# Fitting an antibody to a TPR domain from Trichomonas vaginalis

Let's begin with a glutamine. It sits on a helix of our target, a TPR domain-containing protein from Trichomonas vaginalis, and hydrogen-bonds to the backbone of an antibody loop draped across it. Our binder is that antibody's Fv, made of a VH and a VL chain, each numbered sequentially. Every structure here, and every gain, loss or tie, is a computational estimate.

Here is the target: MLLSDNIELCEKAIQIGFSSSFTSLSSSLQYVLIRLLCKANRLIDALQCIKMLLHKRPQYAEVWFTLGLIYTFGAQYDEALHAFQKSILFKPNLIEAWANIGTIFELKPEKGDAMQLYKKAMDVTKAQVYFRQKLELLESSIESKPVFVELNDTDYFITPGKEQEIEYLKKVPVIPQNLLTLI

And here is the starting Fv: VH: QVQLPESGPRLVKPSETLSLTCSVSGESISSSKFAWTWIRQHPGKGLEWIGNIHYSGSTNYSPSLKTRLTISIDTSKNQFYLRLNSATAADTAVYYCARLPSERSRDFIIVRERVVWGQGTTVTVSS VL: DIVMTQSPLSLPVTPGEPASISCRSSQSVLKDDSIDVLDWYLQKPGQSPQLLIYLVKVRASGVPDRFSGSGSGTYFTLKISRVEAEDVGVYYCMQSVQYPYTFGQGTKVEIK

Here is the predicted structure of the unmutated complex.
């Protein structure tokens, strides 16, 4: 039931994303539709809608975060870094964006930028546990594989099986690299 | 940890060349994240950006000084330099070197947290 | 060139009182159509300038929360909610969106 409801919402989001009615929607509903397009692996359509929404609302932190995630699927880490940094510039307490910037820095051979980033994140967000654990791992020589995290959207909609939606988005097939350069 | 001591003659005669060295310690000067910058402050006045240099050798100069100004870099010595030809009394100032963000960097949080200024050196142009 | 104009140029304050400094740019300091590249520096007496706030509103590490920045487009404000004696010095706004980079004239904050 929930999966079939999500499929119908994704199909509706696809129809709306290409129609003139998308621009008349509230910004929060536009954001929900962008997330549904991502779930449907309609990443070109999602990027087009992101472009329209960011033109209207250039300081919409969650949309910058979603754009950052799309870039990570294509391993476009410089573009992802830029988008996640805009996300925290406009919403400094967005812990997931700090975590993903840290993940990008951990992919580099030198870990100093990641460590400095996690220290700044603790100062700004006041969230100590995640970032302190990351710092301890980096100092310990224990090899760990950093991962990208999804945004917690409890403020926009709460549905049973949200964990399944996040897991589905993480498993979205590889985005063709030429499509990620359109933004 | 990173320090940017300025050095060079404190007294320069009119028409001579004002030459300063910024020695970078604590980090390599070879970074695409930063631009190595000269800034000056005339007595009792505000701050004036002079120019910068990237580790590749690419420079940008203040238009008011461009005809007399050369900024250069030596990555093997971890230093960058200011030369201002045909000095006049109007060039009397405190000269700062600084590590500022490169306009080319996509990282604008960590880079701005790593802005560093030297302590400044006073250069007097007088006969 | 982008001209940065600060107001006031002199700001005598009593400790514990709020202070506000404005900075107006002669043209937009917006980069990538989304980020205003406007920084604030404090130069304490006898010291080099120190970064206080970057990108309009982000406090540099170690800067107390009594400092805040705001603004967009061509008009920007630095506020000190309760001035302390250690806050004396000259405050500069700076744009680094296009060459030549330019500073405001400075606002001298001093104790009455």
């Amino acid at each position: 039931m929930l999966l079939s409801d999500n499929i119908e919402l994704c199909e509706k989001a696809i129809q709306i994303g290409f129609s003139s009615s998308f621009t008349s929607l509230s910004s929060s509903l536009q954001y929900v539709l962008i997330r549904l397009l991502c779930k449907a692996n309609r990443l070109i359509d999602a990027l087009q809608c992101i472009k329209m929404l960011l033109h209207k609302r250039p300081q919409y932190a969650e949309v910058w975060f979603t754009l950052g995630l799309i870039y990570t699927f294509g391993a476009q880490y410089d573009e992802a870094l830029h988008a996640f940094q805009k996300s925290i510039l406009f919403k400094p307490n967005l812990i997931e964006a700090w975590a993903n910037i840290g993940t990008i820095f951990e992919l580099k051979p030198e870990k100093g930028d990641a460590m400095q980033l996690y220290k700044k994140a603790m100062d700004v967000t006041k969230a100590q546990v995640y970032f302190r654990q990351k710092l301890e791992l980096l100092e310990s020589s224990i090899e760990s594989k950093p991962v990208f995290v999804e945004l917690n959207d409890t403020d926009y909609f709460i549905t049973p099986g949200k964990e399944q939606e996040i897991e589905y988005l993480k498993k979205v097939p590889v985005i063709p690299q030429n499509l990620l350069t359109l933004i | 940890q990173v320090q940017l001591p300025e050095s060079g003659p404190r007294l320069v005669k009119p028409s001579e060349t004002l030459s300063l060295t910024c020695s970078v310690s604590g980090e390599s000067i070879s970074s695409s994240k930063f631009a190595w910058t000269w800034i000056r402050q005339h007595p009792g006045k505000g701050l004036e950006w002079i120019g910068n240099i990237h580790y590749s050798g690419s420079t940008n100069y203040s238009p008011s000084l461009k005809t007399r100004l050369t900024i250069s870099i030596d990555t093997s010595k971890n230093q960058f330099y200011l030369r201002l030809n045909s000095a006049t009394a109007a060039d009397t100032a405190v000269y700062y070197c600084a590590r500022l963000p490169s306009e080319r960097s996509r990282d604008f949080i960590i880079v701005r947290e790593r802005v560093v200024w030297g302590q400044g050196t006073t250069v007097t142009v007088s006969s | 060139d982008i001209v940065m104009t600060q107001s006031p140029l002199s700001l005598p304050v009593t400790p514990g009182e709020p202070a506000s400094i404005s900075c107006r740019s002669s043209q937009s300091v917006l980069k990538d159509d989304s980020i205003d590249v406007l920084d604030w520096y404090l130069q304490k007496p006898g010291q080099s300038p120190q970064l206080l706030i970057y990108l309009v509103k982000v406090r540099a590490s170690g800067v107390p929360d009594r400092f805040s920045g705001s603004g967009s487009g061509t008009y920007f404000t630095l506020k000190i909610s309760r001035v302390e004696a250690e806050d004396v010095g000259v405050y500069y706004c700076m744009q680094s969106v296009q060459y030549p980079y330019t500073f405001g004239q400075g606002t001298k904050v001093e104790i009455k």

The glutamine is the target's Gln85, and its partners are Arg106, Phe108 and Ile109 in CDR-H3 of VH. Later residues of that loop reach the target's Asp113, Gln116 and Lys120, while VL covers its Lys86 and Leu89. We compare each design with the best so far, which we call the reference.

## 1. VL positions 35 and 60

We put histidine in place of VL Ile35 and phenylalanine in place of VL Ala60. Predicted binding is about the same, so we keep the starting reference.

In CDR-L1, the isoleucine packs against the target's Lys86 and Leu89; histidine retains only Leu89. Position 60, in CDR-L2, just grazes the target's Lys120 either way. VL Ser34 gains a backbone hydrogen bond to that Lys86, perhaps offsetting packing lost here and elsewhere.

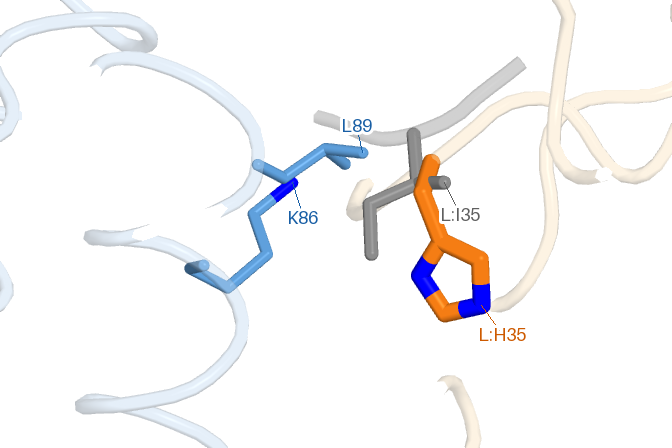
Histidine (orange) in place of VL Ile35 (gray), with the target's Lys86 and Leu89 (blue). These views use one predicted model apiece and draw its polar contacts as dashes; some don't hold up in repeat predictions, and the text doesn't count them.

## 2. VH position 108 and VL position 57

Next comes aspartate in place of VH Phe108, with serine in place of VL Lys57. This design underperforms badly in silico.

The phenylalanine lies against the target's His82, Gln85 and Lys86, whereas the lysine only brushes its Leu89. The variant cannot be placed reliably. Trading a large nonpolar ring for a small charged group is the likelier cause, though the edits come together.

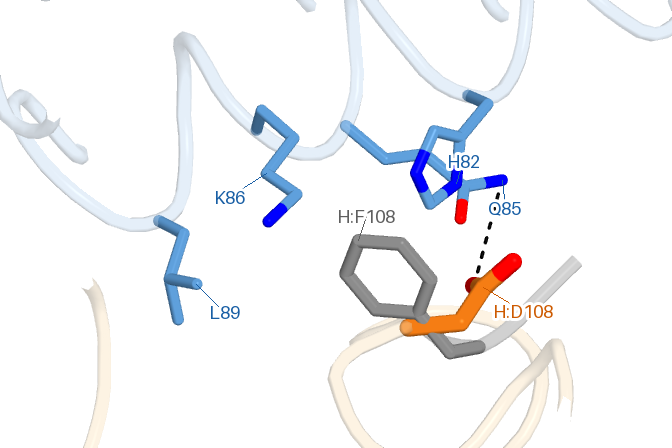
Aspartate in place of VH Phe108, beside the target's His82, Gln85, Lys86 and Leu89.

## 3. VH position 108 and VL position 35

With asparagine in place of VH Phe108 and leucine in place of VL Ile35, the Fv is predicted to bind far more weakly.

Both original residues pack on the target's Lys86, and again no dependable complex emerges. Asparagine is uncharged, so position 108 may need nonpolar bulk, but the VL edit could contribute too.

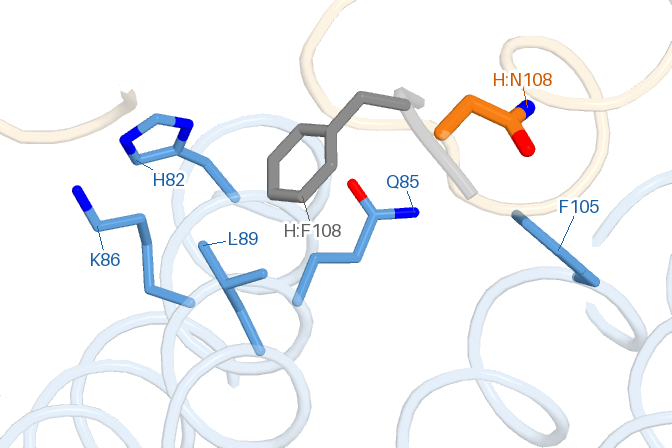
Asparagine in place of VH Phe108, with the target's His82, Gln85, Lys86, Leu89 and Phe105.

## 4. VH position 106

Now a single edit, phenylalanine in place of VH Arg106. The result is much inferior by the score.

Arginine rests on the target's His82 and makes a backbone hydrogen bond to its Gln85. With phenylalanine, the binding arrangement becomes uncertain. The target's Asp78 and Glu79 are nearby, so a purely nonpolar ring may be a poor match.

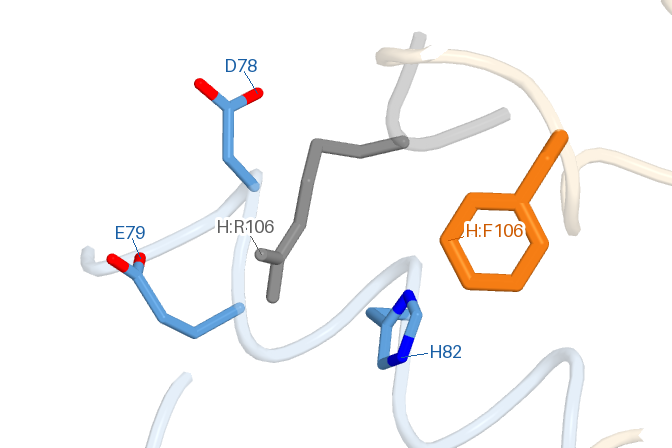
Phenylalanine in place of VH Arg106, overlaid on the earlier pose near the target's Asp78, Glu79 and His82.

## 5. VH position 113 and VL position 55

Take proline in place of VH Glu113 and asparagine in place of VL Leu55. We expect a much weaker binder.

The glutamate forms a salt bridge with the target's Lys120, and the leucine covers its Leu89. Proline removes the charge and constrains the loop, while asparagine brings polarity to a greasy contact. Either could explain why the model finds no convincing fit.

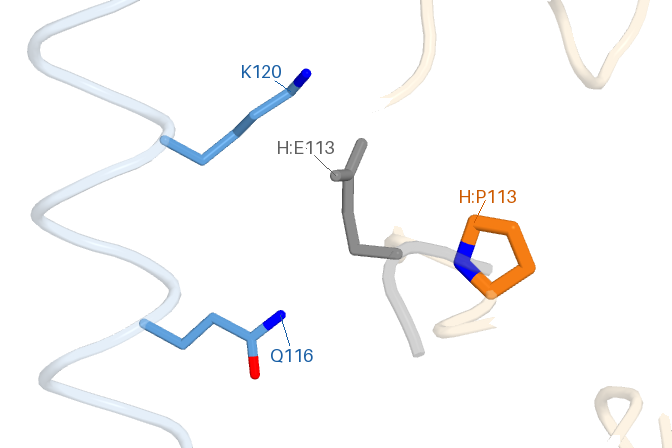
Proline in place of VH Glu113, superimposed on the earlier pose with the target's Gln116 and Lys120.

## 6. VH position 109

With valine in place of VH Ile109, the design is predicted to bind more weakly.

Valine keeps both the backbone hydrogen bond and the packing with the target's Gln85, but no longer reaches its Ile88. That missing carbon apparently matters. Our starting Fv is still the reference.

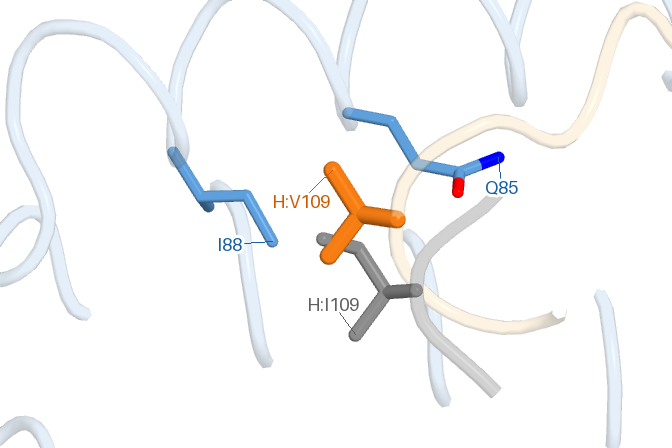
Valine in place of VH Ile109, next to the target's Gln85 and Ile88.

## 7. VH position 110 and VL position 34

Here we have leucine in place of VH Ile110 and valine in place of VL Ser34. The pair outperforms the reference in silico, and we carry both edits forward.

On the target, isoleucine touches Gln116 and Leu117, whereas leucine lies against Phe105, Asp113 and Gln116. Valine gives up serine's hydrogen bond to the target's Lys86 and packs on that lysine, Pro58 and Phe90. Better nonpolar coverage is a plausible reason, although we cannot divide the credit.

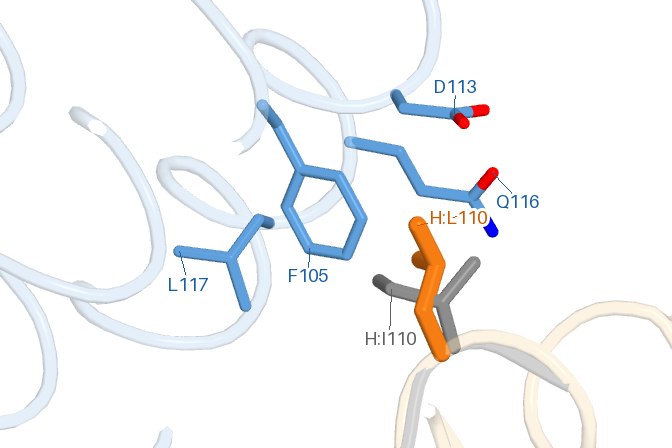
Leucine in place of VH Ile110, among the target's Phe105, Asp113, Gln116 and Leu117.

## 8. VH position 110 and VL position 32

Lysine in place of VH Leu110, together with leucine in place of VL Asp32, is expected to give a far weaker binder.

You might imagine lysine pairing with the target's Asp113, but no trustworthy complex appears. The edits put a charge where leucine packs on the target's Phe105 and remove the aspartate's hydrogen bond to its His82. Both may be costly.

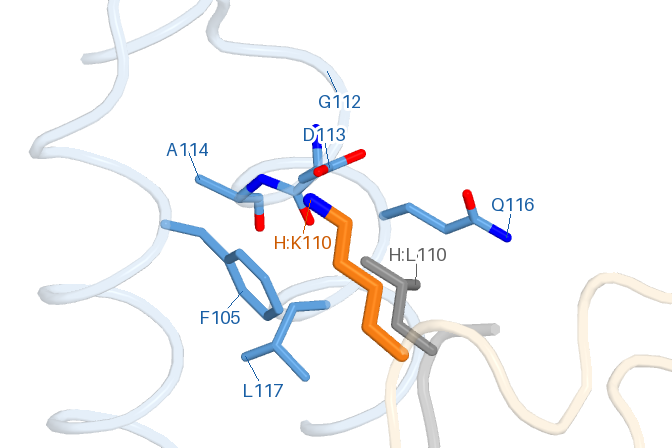
Lysine in place of VH Leu110, laid onto the earlier pose near the target's Phe105, Asp113, Gln116 and Leu117.

## 9. VH positions 107 and 113

We try glutamine in place of VH Asp107 and threonine in place of VH Glu113. In silico, this underperforms by a wide margin.

In the current reference, Asp107 only skims the target, while Glu113 pairs with the target's Lys120. The variant's placement is unresolved. As in design 5, losing the salt bridge is a suspect, but an effect on loop shape is also possible.

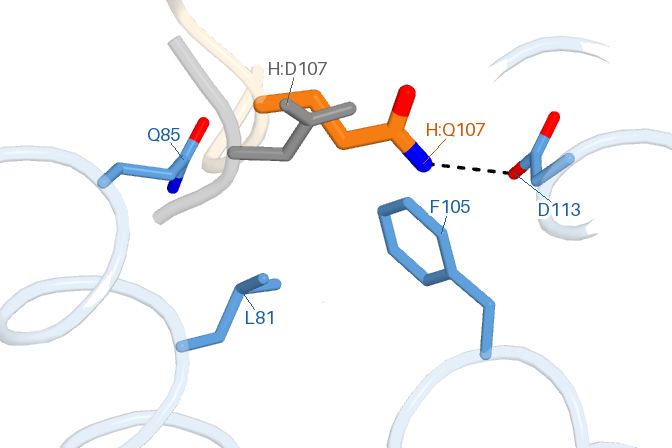
Glutamine in place of VH Asp107, with the target's Leu81, Gln85, Phe105 and Asp113.

## 10. VH position 108

With leucine in place of VH Phe108, the Fv is predicted to bind more tightly and becomes our reference.

Leucine preserves packing on the target's His82 and Gln85, along with the backbone hydrogen bond. It loses the target's Lys86, and VL Val34 sheds some packing too, so the contacts don't explain the gain. Evidently this position can do without an aromatic ring.

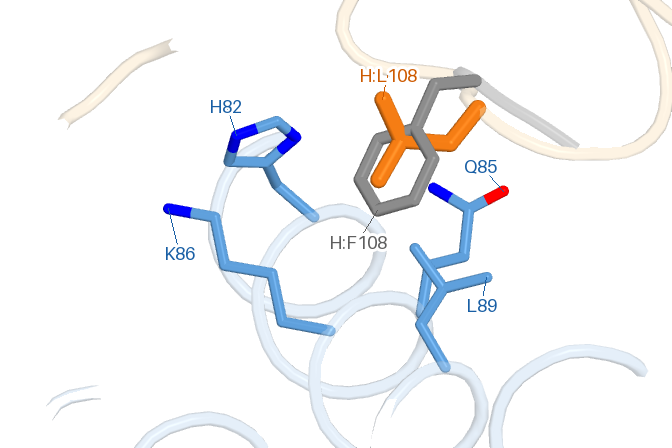
Leucine in place of VH Phe108, beside the target's His82, Gln85, Lys86 and Leu89.

## 11. VH position 108 and VL position 55

Now consider valine in place of VH Leu108 and phenylalanine in place of VL Leu55. This combination is markedly inferior by the score.

The model offers no reliable arrangement to inspect. Valine, shorter and branched near the backbone, may fail to cover the target's His82 and Gln85. Alternatively, phenylalanine may crowd its Leu89.

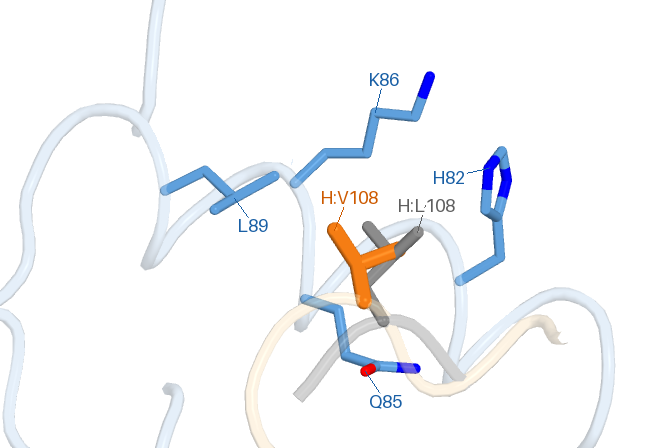
Valine in place of VH Leu108, near the target's His82, Gln85, Lys86 and Leu89.

## 12. VL position 61

Aspartate in place of VL Ser61 leaves predicted binding essentially unchanged, and the reference stands.

Serine hardly reaches the target's Lys120, while aspartate makes a salt bridge with it. That lysine already pairs with VH Glu113, so another partner may add too little to repay the cost of shedding water.

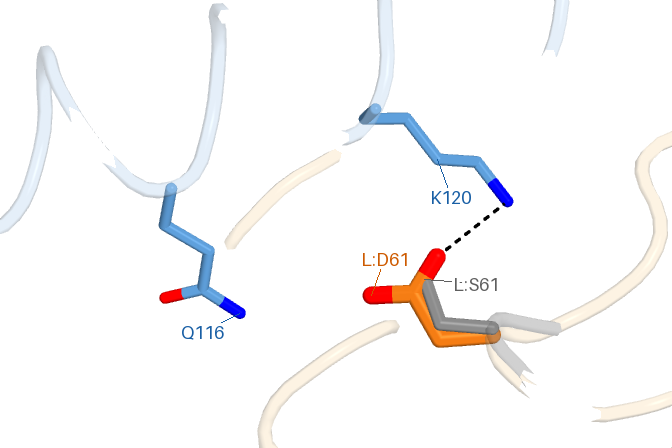
Aspartate in place of VL Ser61, with the target's Gln116 and Lys120.

## 13. VL position 55

We test phenylalanine in place of VL Leu55 by itself. It ties with the reference in silico, so leucine stays.

Both side chains pack on the target's Leu89. VH Ile109 gains contact with that residue, while VL Lys57 loses a hydrogen bond to its backbone. Since the ring alone is tolerated, the drop in design 11 points to VH Val108, alone or in combination.

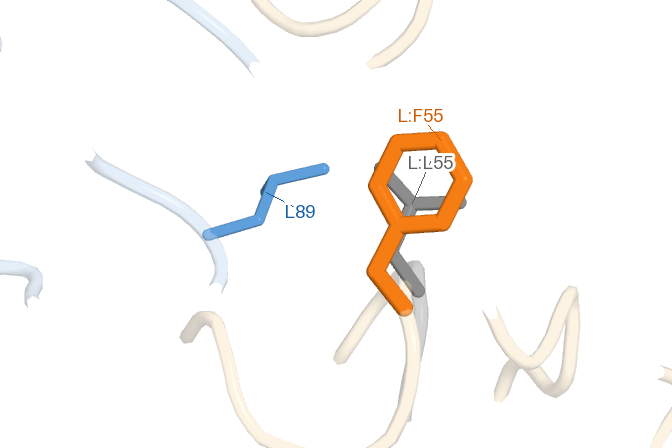
Phenylalanine in place of VL Leu55, against the target's Leu89.

## 14. VH position 114 and VL position 37

With asparagine in place of VH Arg114 and tyrosine in place of VL Val37, the design is superior by the score. Both edits enter the reference.

Asparagine keeps the hydrogen bond to the target's Gln116 but forfeits the salt bridge to its Asp113. Position 37 has no persistent target contact before or after. Elsewhere, VH Asp107 gains packing on the target's Leu81 and VL Val34 on its Lys86, while VH Leu110 loses its contact with target Leu117. The loops may be settling differently, but we cannot say which edit helps.

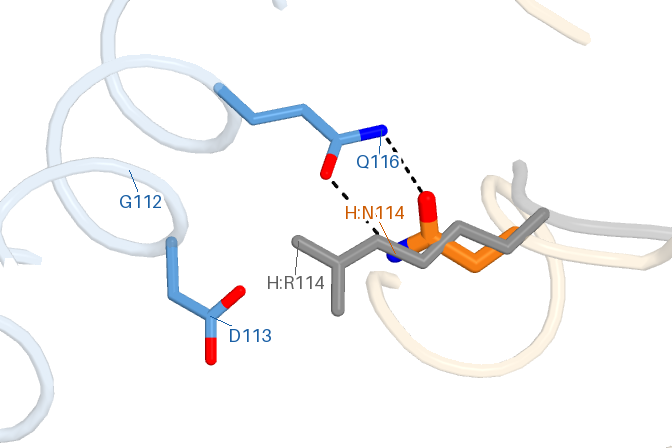
Asparagine in place of VH Arg114, near the target's Gly112, Asp113 and Gln116.

## 15. VH position 108 and VL position 60

Asparagine in place of VH Leu108 and phenylalanine in place of VL Ala60 give a design predicted to bind much more weakly.

Asparagine loses leucine's packing and backbone hydrogen bond, merely brushing the target's Leu81 and Gln85. VH Arg106 loses contacts as well, and a new salt bridge from VH Asp107 to the target's Lys86 does not compensate. Position 60 remains peripheral, as in design 1, so asparagine is the likelier cause.

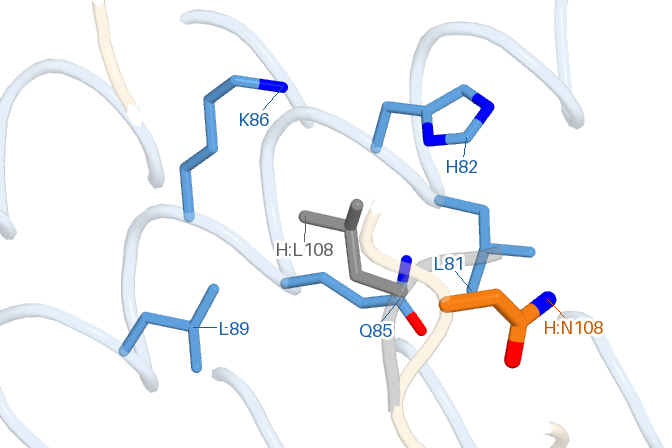
Asparagine in place of VH Leu108, with the target's Leu81, His82, Gln85, Lys86 and Leu89.

## 16. VH position 106

With histidine in place of VH Arg106, we expect an equally strong binder, roughly speaking, and retain arginine.

Both pack on the target's Asp78 and His82 and make backbone hydrogen bonds to its His82 and Gln85, though VH Asp107 slips off the target's Leu81. Phenylalanine fared poorly here in an earlier background, which suggests that polarity matters more than arginine's length.

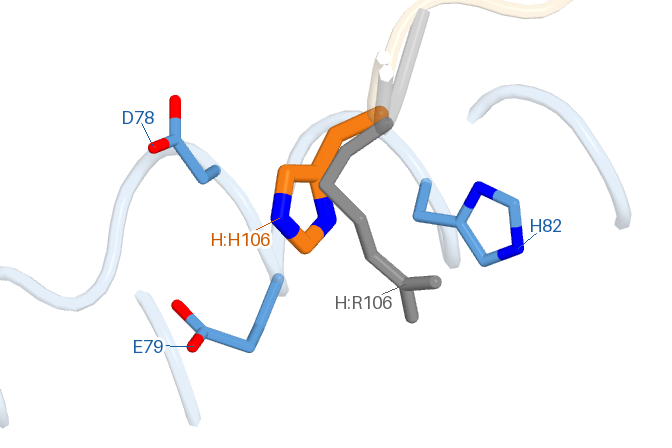
Histidine in place of VH Arg106, beside the target's Asp78, Glu79 and His82.

## What this target asks of a binder

The best overall is design 14, carrying VH Leu108, Leu110 and Asn114 with VL Val34 and Tyr37. Its interface is modelled with confidence, and it is predicted to bind far more tightly than the starting Fv.

Its sequence is: VH: QVQLPESGPRLVKPSETLSLTCSVSGESISSSKFAWTWIRQHPGKGLEWIGNIHYSGSTNYSPSLKTRLTISIDTSKNQFYLRLNSATAADTAVYYCARLPSERSRDLILVRENVVWGQGTTVTVSS VL: DIVMTQSPLSLPVTPGEPASISCRSSQSVLKDDVIDYLDWYLQKPGQSPQLLIYLVKVRASGVPDRFSGSGSGTYFTLKISRVEAEDVGVYYCMQSVQYPYTFGQGTKVEIK

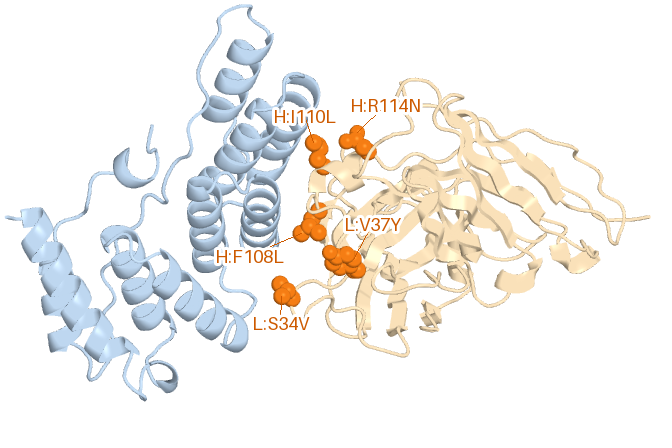
The final complex, with the target pale blue, the binder pale orange and side chains that differ from the start as orange spheres.

The predictions favor a CDR-H3 whose backbone hydrogen-bonds to the target's Gln85, with well-fitted side chains around it. That means polar arginine or histidine at VH 106, leucine ahead of phenylalanine at VH 108, and isoleucine at VH 109 to reach the target's Ile88. Leucine at VH 110 covers the target's Phe105, and glutamate at VH 113 pairs with its Lys120.

From VL, they favor nonpolar cover for the target's Lys86, Leu89 and Phe90, supplied by Val34, Ile35 and either leucine or phenylalanine at 55.

They disfavor phenylalanine at VH 106 and valine at VH 109. On the evidence of paired edits, also avoid small or polar residues at VH 108, lysine at VH 110 and removing VH Glu113. And judge each salt bridge in context: adding one from VL 61 brings no predicted gain, while the best design does without the one from VH 114.